A loop histidine lies beside glycine-rich strands in the target, a RimJ/RimL family protein N-acetyltransferase from Allocatelliglobosispora scoriae. The starting design, an 84-residue helical minibinder, rests aromatic side chains against it. All structures and binding effects here are computed, not measured.

Target sequence: MMTTERLELREFTYELAEQIVAGEREDTWAADYPTGGDVVVAQHVLRAQLRGEWVPYQLVLRESGTVIGGAGYHGPPNVEGTVEVGYGVAVSHQGRGYATEATRALVERAIELGAHRVVAHTDGSNAASRQVLENLGFALVRAEPQVEDGYYYMLTF

Starting binder sequence: SEEEEEYERLLAEFFELLAEAEDEDEEYRLLTTHSHLIRRNFPERFERAWERRGGDPELFRRVARRARSVIREFLRFRREWRAR

Here is the predicted structure of the unmutated complex.
């Protein structure tokens, strides 16, 4: 379990993923979490049989215990040492730097675990997502502005 | 270009992995580790890359038909995880 200034990053276990897919929420989760996107991420955990640390994480506010979103890895690094990250913060908690804070921790952990680079896909129209990546020093490698997932970012170490 | 030829080579190699997968779960995991190869016009780019390297068009059609739903599922995941 990783911690940051304001967050605990709580691993997506199979039990948590099943709970989210089943629509079984907890009172400590933000009213607008999980989103449809978080359900799809939970389905991915089960489908890809993700285990260990190369998983998605819940973003938990340390001060209140409130779950406000998710961020993490699509899976383990490929043969070239590349791992992809994603993130999403519930609308009620956006614009406060949580995605950047969480993603920074994920990058630092990926380095510790031996990854060679971190990558991410996003839409060209998603200015907030692009800003998160650029704030963390990711370089834009490929840009297809009118294509979903058309912006491909990379951070190499 | 050299970059486009390298990309097409990697796509063809990845397609061989998909062709050898035993089930949809294995196909999905392969997509998870090869996400960077999946770009716009994905089916057409696969087909062109495969054919340029002498691949059997009938094998391509069988594997692509088999994997179509799994690829859509993975791409939906990738699109949903890129939120703010």
């Amino acid at each position: 379990m990783m911690t940051t200034e304001r967050l605990e990053l709580r691993e997506f276990t199979y039990e948590l993923a099943e709970q989210i897919v089943a629509g079984e929420r907890e009172d400590t989760w933000a009213a607008d979490y999980p989103t449809g996107g978080d359900v799809v991420v939970a389905q991915h955990v089960l489908r890809a049989q993700l285990r260990g640390e190369w998983v998605p994480y819940q973003l938990v506010l340390r001060e209140s215990g409130t779950v406000i979103g998710g961020a993490g890895y699509h899976g383990p690094p490929n043969v070239e040492g590349t791992v992809e990250v994603g993130y999403g913060v519930a609308v009620s908690h956006q614009g406060r730097g949580y995605a950047t804070e969480a993603t920074r921790a994920l990058v630092e952990r990926a380095i510790e675990l031996g990854a060679h680079r971190v990558v991410a896909h996003t839409d060209g129209s998603n200015a907030a997502s692009r800003q998160v990546l650029e704030n963390l020093g990711f370089a834009l490698v490929r840009a297809e502005p009118q294509v979903e997932d058309g912006y491909y970012y990379m951070l190499t170490f | 270009s050299e970059e486009e030829e390298e990309y097409e080579r990697l796509l063809a190699e990845f397609f061989e992995l998909l062709a050898e997968a035993e089930d949809e779960d294995e196909e999905y995991r392969l997509l998870t580790t090869h996400s960077h190869l999946i770009r716009r016009n994905f089916p057409e780019r696969f087909e062109r890359a495969w054919e340029r390297r002498g691949g059997d068009p009938e094998l391509f059609r069988r594997v692509a038909r088999r994997a179509r739903s799994v690829i859509r599922e993975f791409l939906r995941f990738r699109r949903e995880w890129r939120a703010r």

Each design is compared with the parent sequence, the best so far. All changes are in the binder.

## Design 1: position 39

Swapping loop arginine 39 to aspartate is predicted to leave an equally good binder. Arg39 lies against the target's like-charged Arg142, while Asp39 ends up near its Glu144. One repulsion apparently replaces another, and the parent sequence stays.

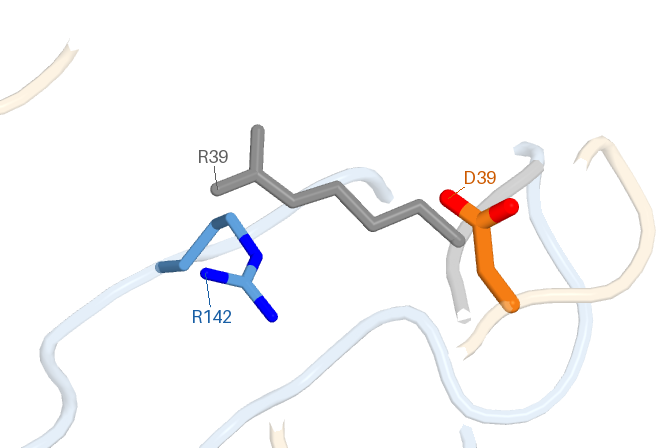
Arginine 39 to aspartate near target Arg142, with the old side chain gray, the new one orange and target residues blue. In every panel, a dashed line is a polar contact in that particular model; the description keeps to bonds found in a majority of the models.

## Design 2: positions 79 and 82

Predicted binding after changing arginine 79 to glutamate and arginine 82 to lysine is essentially unchanged. In helix 4, a salt bridge to target Glu148 becomes a like-charge pairing. In the following loop, Lys82 preserves the bridge to target Asp123, and binder Ala83 gains backbone hydrogen bonds to target His121, Thr122 and Ser129. Gains may offset losses, and neither change is kept.

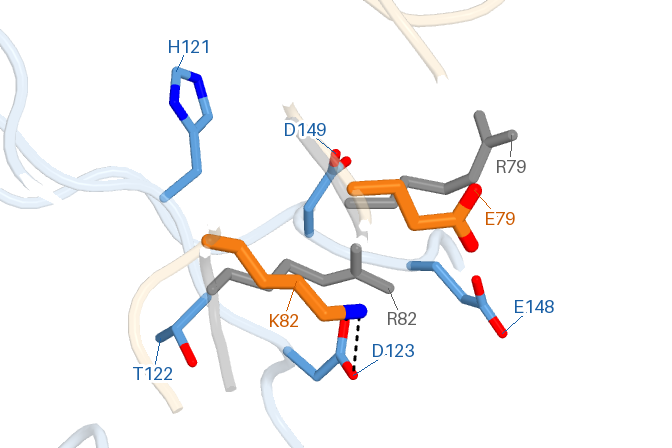
Arginine 79 to glutamate and arginine 82 to lysine, with target Asp123, Glu148 and Asp149.

## Design 3: position 84

With arginine 84 changed to lysine, the modelled interface becomes neither stronger nor weaker. This terminal residue trades contact with target Gln94 and Ala128 for a main-chain hydrogen bond with Tyr87, and binder Ala83 gains the same bonds as in design 2. Either basic side chain seems acceptable, and arginine stays.

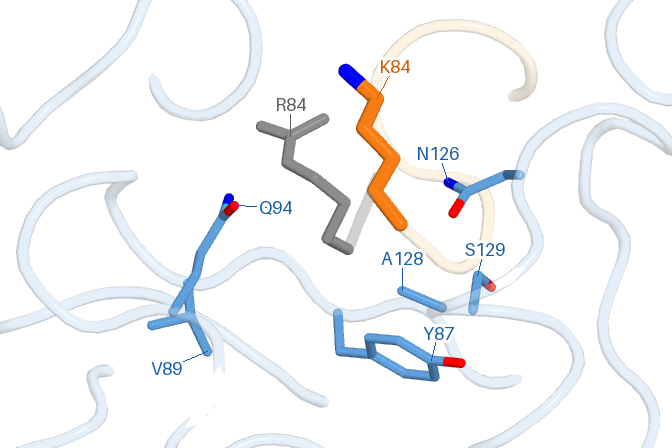
Arginine 84 to lysine, with target Tyr87, Gln94 and Ala128.

## Design 4: position 76

Once arginine 76 is changed to tyrosine, binding is expected to stay level with the parent sequence. Arg76, in helix 4, only grazes target Val40 and Gln43, whereas the ring rests against Val40. This peripheral nonpolar contact seems to add little and is not adopted.

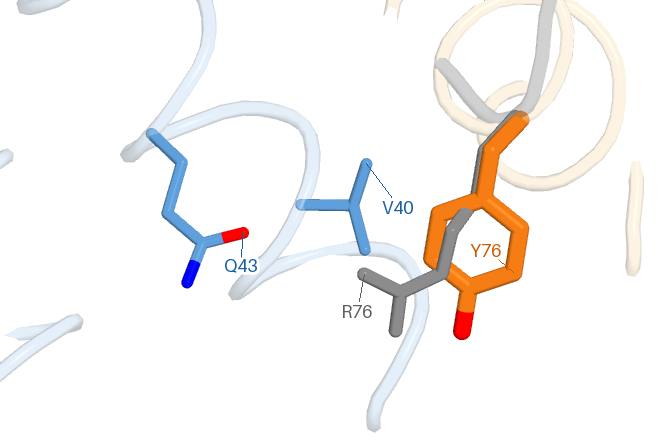
Arginine 76 to tyrosine, with target Val40 and Gln43.

## Design 5: positions 28 and 32

Changing tyrosine 28 to phenylalanine and threonine 32 to alanine is predicted to lower binding sharply. In the parent sequence, both helix 2 residues touch target His44, and Tyr28 also hydrogen-bonds to it and lies along Arg47 and Ala48. The variant cannot be placed reliably on the target and is dropped. Losing the hydroxyls or the threonine's bulk may be responsible, but the changes cannot be separated.

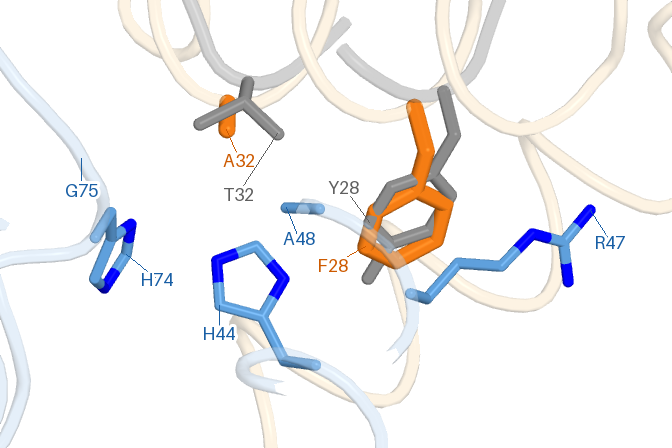
Tyrosine 28 to phenylalanine and threonine 32 to alanine, with target His44, Arg47 and Ala48.

## Design 6: position 81

Swapping tryptophan 81 to phenylalanine is predicted to give a much stronger binder. At the end of helix 4, Trp81 fills a pocket lined by target Val41, Pro56, Gly70, Ala71, Gly72, His74 and Gly86. Phe81 retains all but Gly70 and adds a backbone hydrogen bond to His74. The smaller ring probably seats more easily against these strands, where glycines leave the main chain exposed. This design becomes the parent sequence.

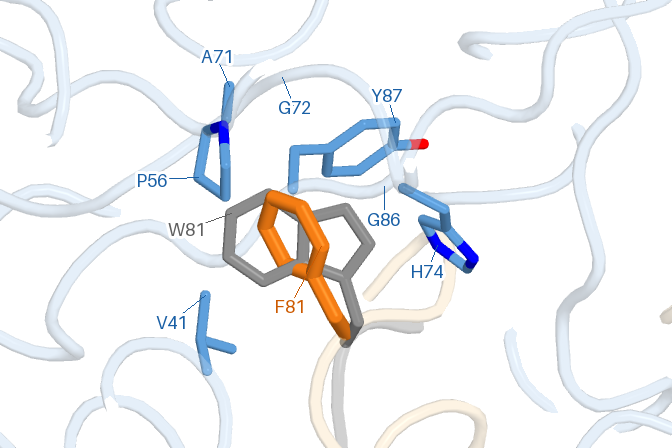
Tryptophan 81 to phenylalanine, with target Val41, Pro56, Ala71, Gly72, His74 and Gly86.

## Design 7: position 25

Computed binding after changing aspartate 25 to asparagine is about the same. The salt bridge from helix 2 to target Arg47 becomes a hydrogen bond. A neutral partner may suffice because binder Glu73 also pairs with that arginine in the parent sequence, which is retained.

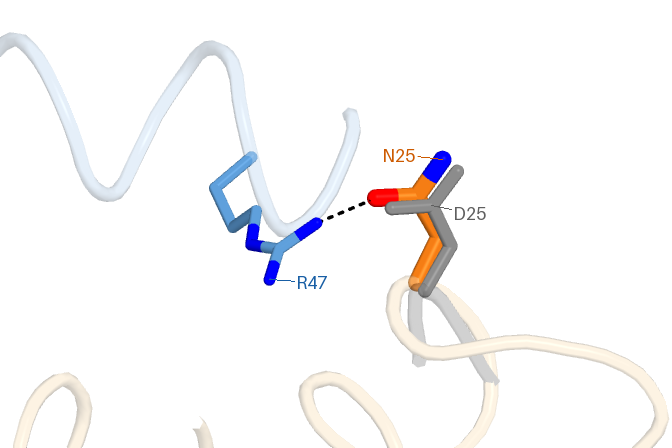
Aspartate 25 to asparagine, with target Arg47.

## Design 8: positions 33 and 38

With threonine 33 changed to arginine and isoleucine 38 to proline, the predicted interface becomes stronger. Thr33, in helix 2, touches target Asn78, while the longer Arg33 lies against Pro76 and hydrogen-bonds to the backbone of Pro77. Neither residue at loop position 38 holds a steady target contact, though proline may stiffen the loop. Binder Leu10 now meets target Glu80 and binder Ser35 engages His74, while binder Glu24 loses its bridge to Arg47. Neither change can be credited alone, and both enter the parent sequence.

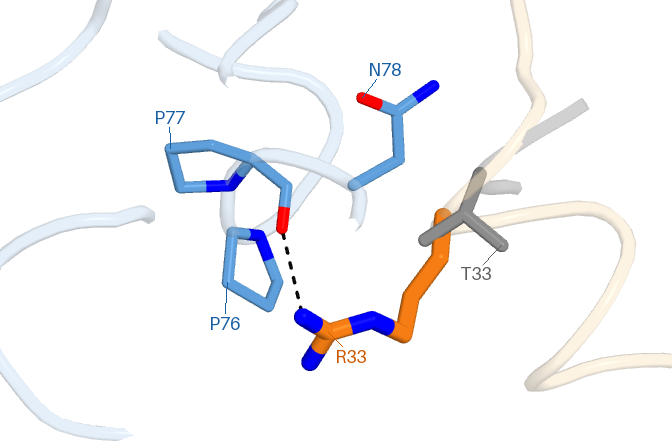
Threonine 33 to arginine, with target Pro76, Pro77 and Asn78.

## Design 9: positions 32 and 82

Once threonine 32 is changed to valine and arginine 82 to proline, binding is expected to decrease. Val32 only brushes target His44 and Ala48, where threonine fits closely. Pro82 keeps a main-chain bond with target Tyr87 but cannot form the salt bridge to Asp123. Binder Leu10 and Ser35 also lose their recent gains. Either change could be responsible, and both are discarded.

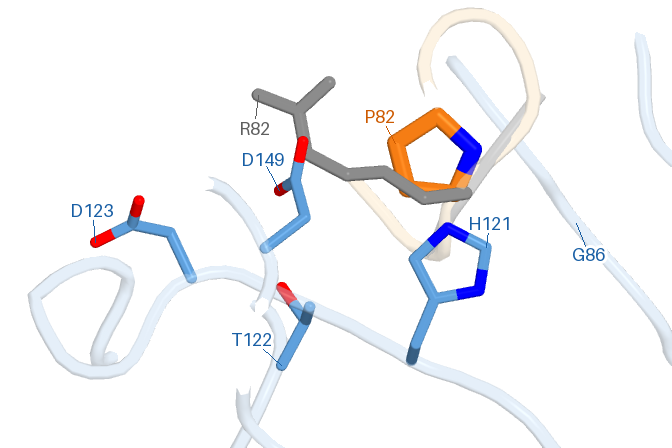
Arginine 82 to proline, with target His121, Asp123 and Asp149.

## Design 10: position 19

Changing alanine 19 to valine is predicted to lower binding. Neither residue at this helix 1 position steadily contacts the target, yet binder Leu10 leaves target Glu80 and binder Ser35 leaves His74. Branched valine suits helices less well than alanine and may shift the binder's fold. Alanine stays.

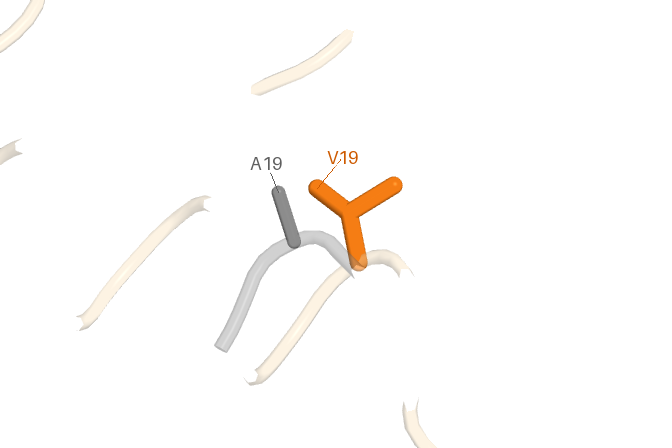
Alanine 19 to valine, with no target residue close enough to be drawn.

## Design 11: position 77

Swapping phenylalanine 77 to proline is predicted to leave a far weaker binder. Phe77 covers target Val41, His44 and His74, and without it no reliable bound arrangement emerges. Proline removes the aromatic surface and probably distorts helix 4, which also carries Phe81. The parent sequence stands.

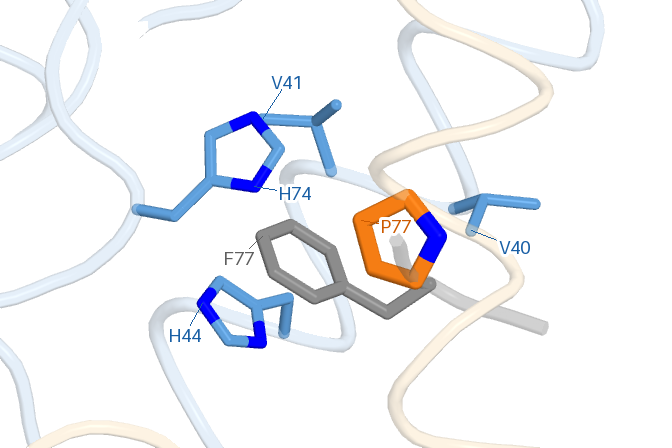
Phenylalanine 77 to proline, with target Val41, His44 and His74.

## Design 12: positions 34 and 70

Predicted binding after changing histidine 34 to tyrosine and valine 70 to leucine is reduced. In helix 2, Tyr34 trades a marginal contact with target Asn78 for contact with Val79. In helix 4, Leu70 loses the valine's glancing contact with target Arg47. Despite gains at target Arg47 and Gln49, binder Leu10, Thr32 and Arg33 lose contact with Glu80, His44 and Pro76, respectively. The larger side chains may displace the binder, and neither is kept.

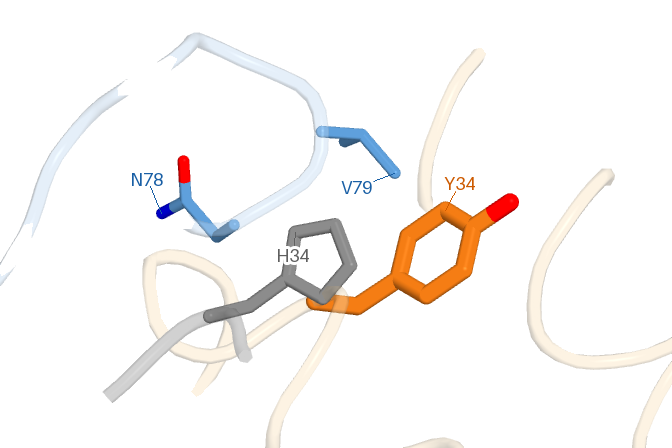
Histidine 34 to tyrosine, with target Asn78 and Val79.

## Design 13: positions 34 and 82

With histidine 34 changed to tyrosine and arginine 82 to proline, the modelled interface becomes weaker. Tyr34 settles against target Asn78, but Pro82 again forfeits the Asp123 salt bridge, and binder Arg78 loses its bridge to target Asp149. Poorer charge pairing is a plausible cause, though neither change is tested alone. Both are dropped.

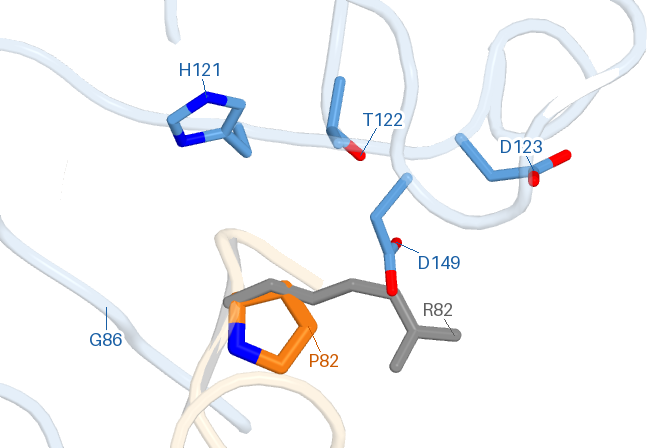
Arginine 82 to proline, with target Asp123 and Asp149.

## Design 14: positions 25 and 50

Once aspartate 25 is changed to asparagine and tryptophan 50 to histidine, binding is expected to fall. Asn25 again hydrogen-bonds to target Arg47. Position 50, in helix 3, has no steady target contact before or after, yet binder Arg33 releases target Pro76 and Pro77, and binder Leu10 leaves Glu80. Because Asn25 is tolerated in design 7, albeit in an earlier parent sequence, suspicion falls on losing a tryptophan that may support the fold. Neither change is kept.

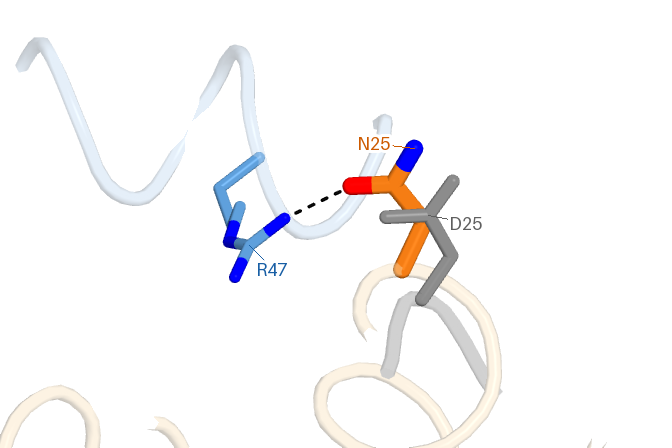
Aspartate 25 to asparagine, with target Arg47.

## Design 15: positions 10 and 32

Changing leucine 10 to serine and threonine 32 to serine is predicted to lower binding. Ser10, in helix 1, no longer reaches target Glu80, and Ser32 only skims His44 and Ala48. Binder Arg33 and Ser35 lose their hydrogen bonds to target Pro77 and His74. The shorter side chains probably loosen the fit, and the parent sequence stays.

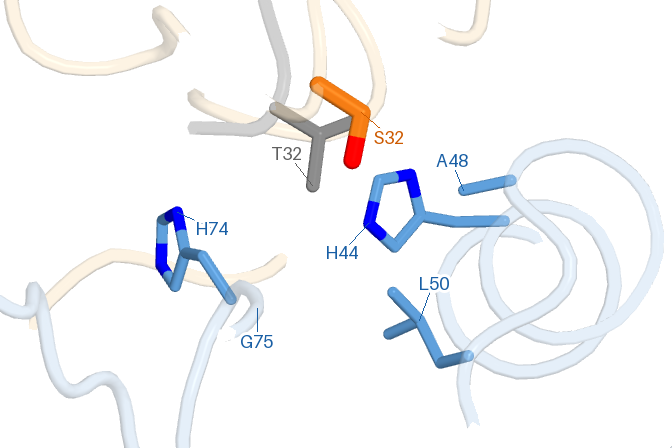
Threonine 32 to serine, with target His44, Ala48 and His74.

## The final design

The best overall is design 8, which carries tryptophan 81 to phenylalanine, threonine 33 to arginine and isoleucine 38 to proline. Its interface is modelled with confidence, and it is predicted to bind far better than the starting design.

Final binder sequence: SEEEEEYERLLAEFFELLAEAEDEDEEYRLLTRHSHLPRRNFPERFERAWERRGGDPELFRRVARRARSVIREFLRFRREFRAR

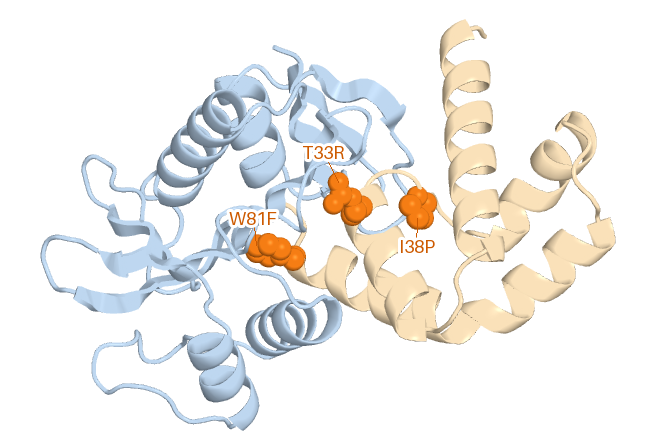
The final complex, with the target pale blue, the binder pale orange and side chains that differ from the start as orange spheres.

## What the target favors

The predictions favor aromatic rings at binder positions 77 and 81, around target Val41 and His74, with phenylalanine preferred to tryptophan in the glycine-lined pocket. They favor keeping binder Tyr28 and Thr32 against target His44, and Arg33 along the target's Pro76 and Pro77, together with binder Pro38. A basic residue at binder position 82 suits target Asp123, while positions 25, 39, 76 and 84 tolerate the alternatives tried.

The predictions argue against proline at binder position 77 and valine at 19. On the weaker evidence of paired changes, they also disfavor proline at 82, tyrosine at 34, alanine, valine or serine at 32, and smaller residues in place of Leu10 or Trp50.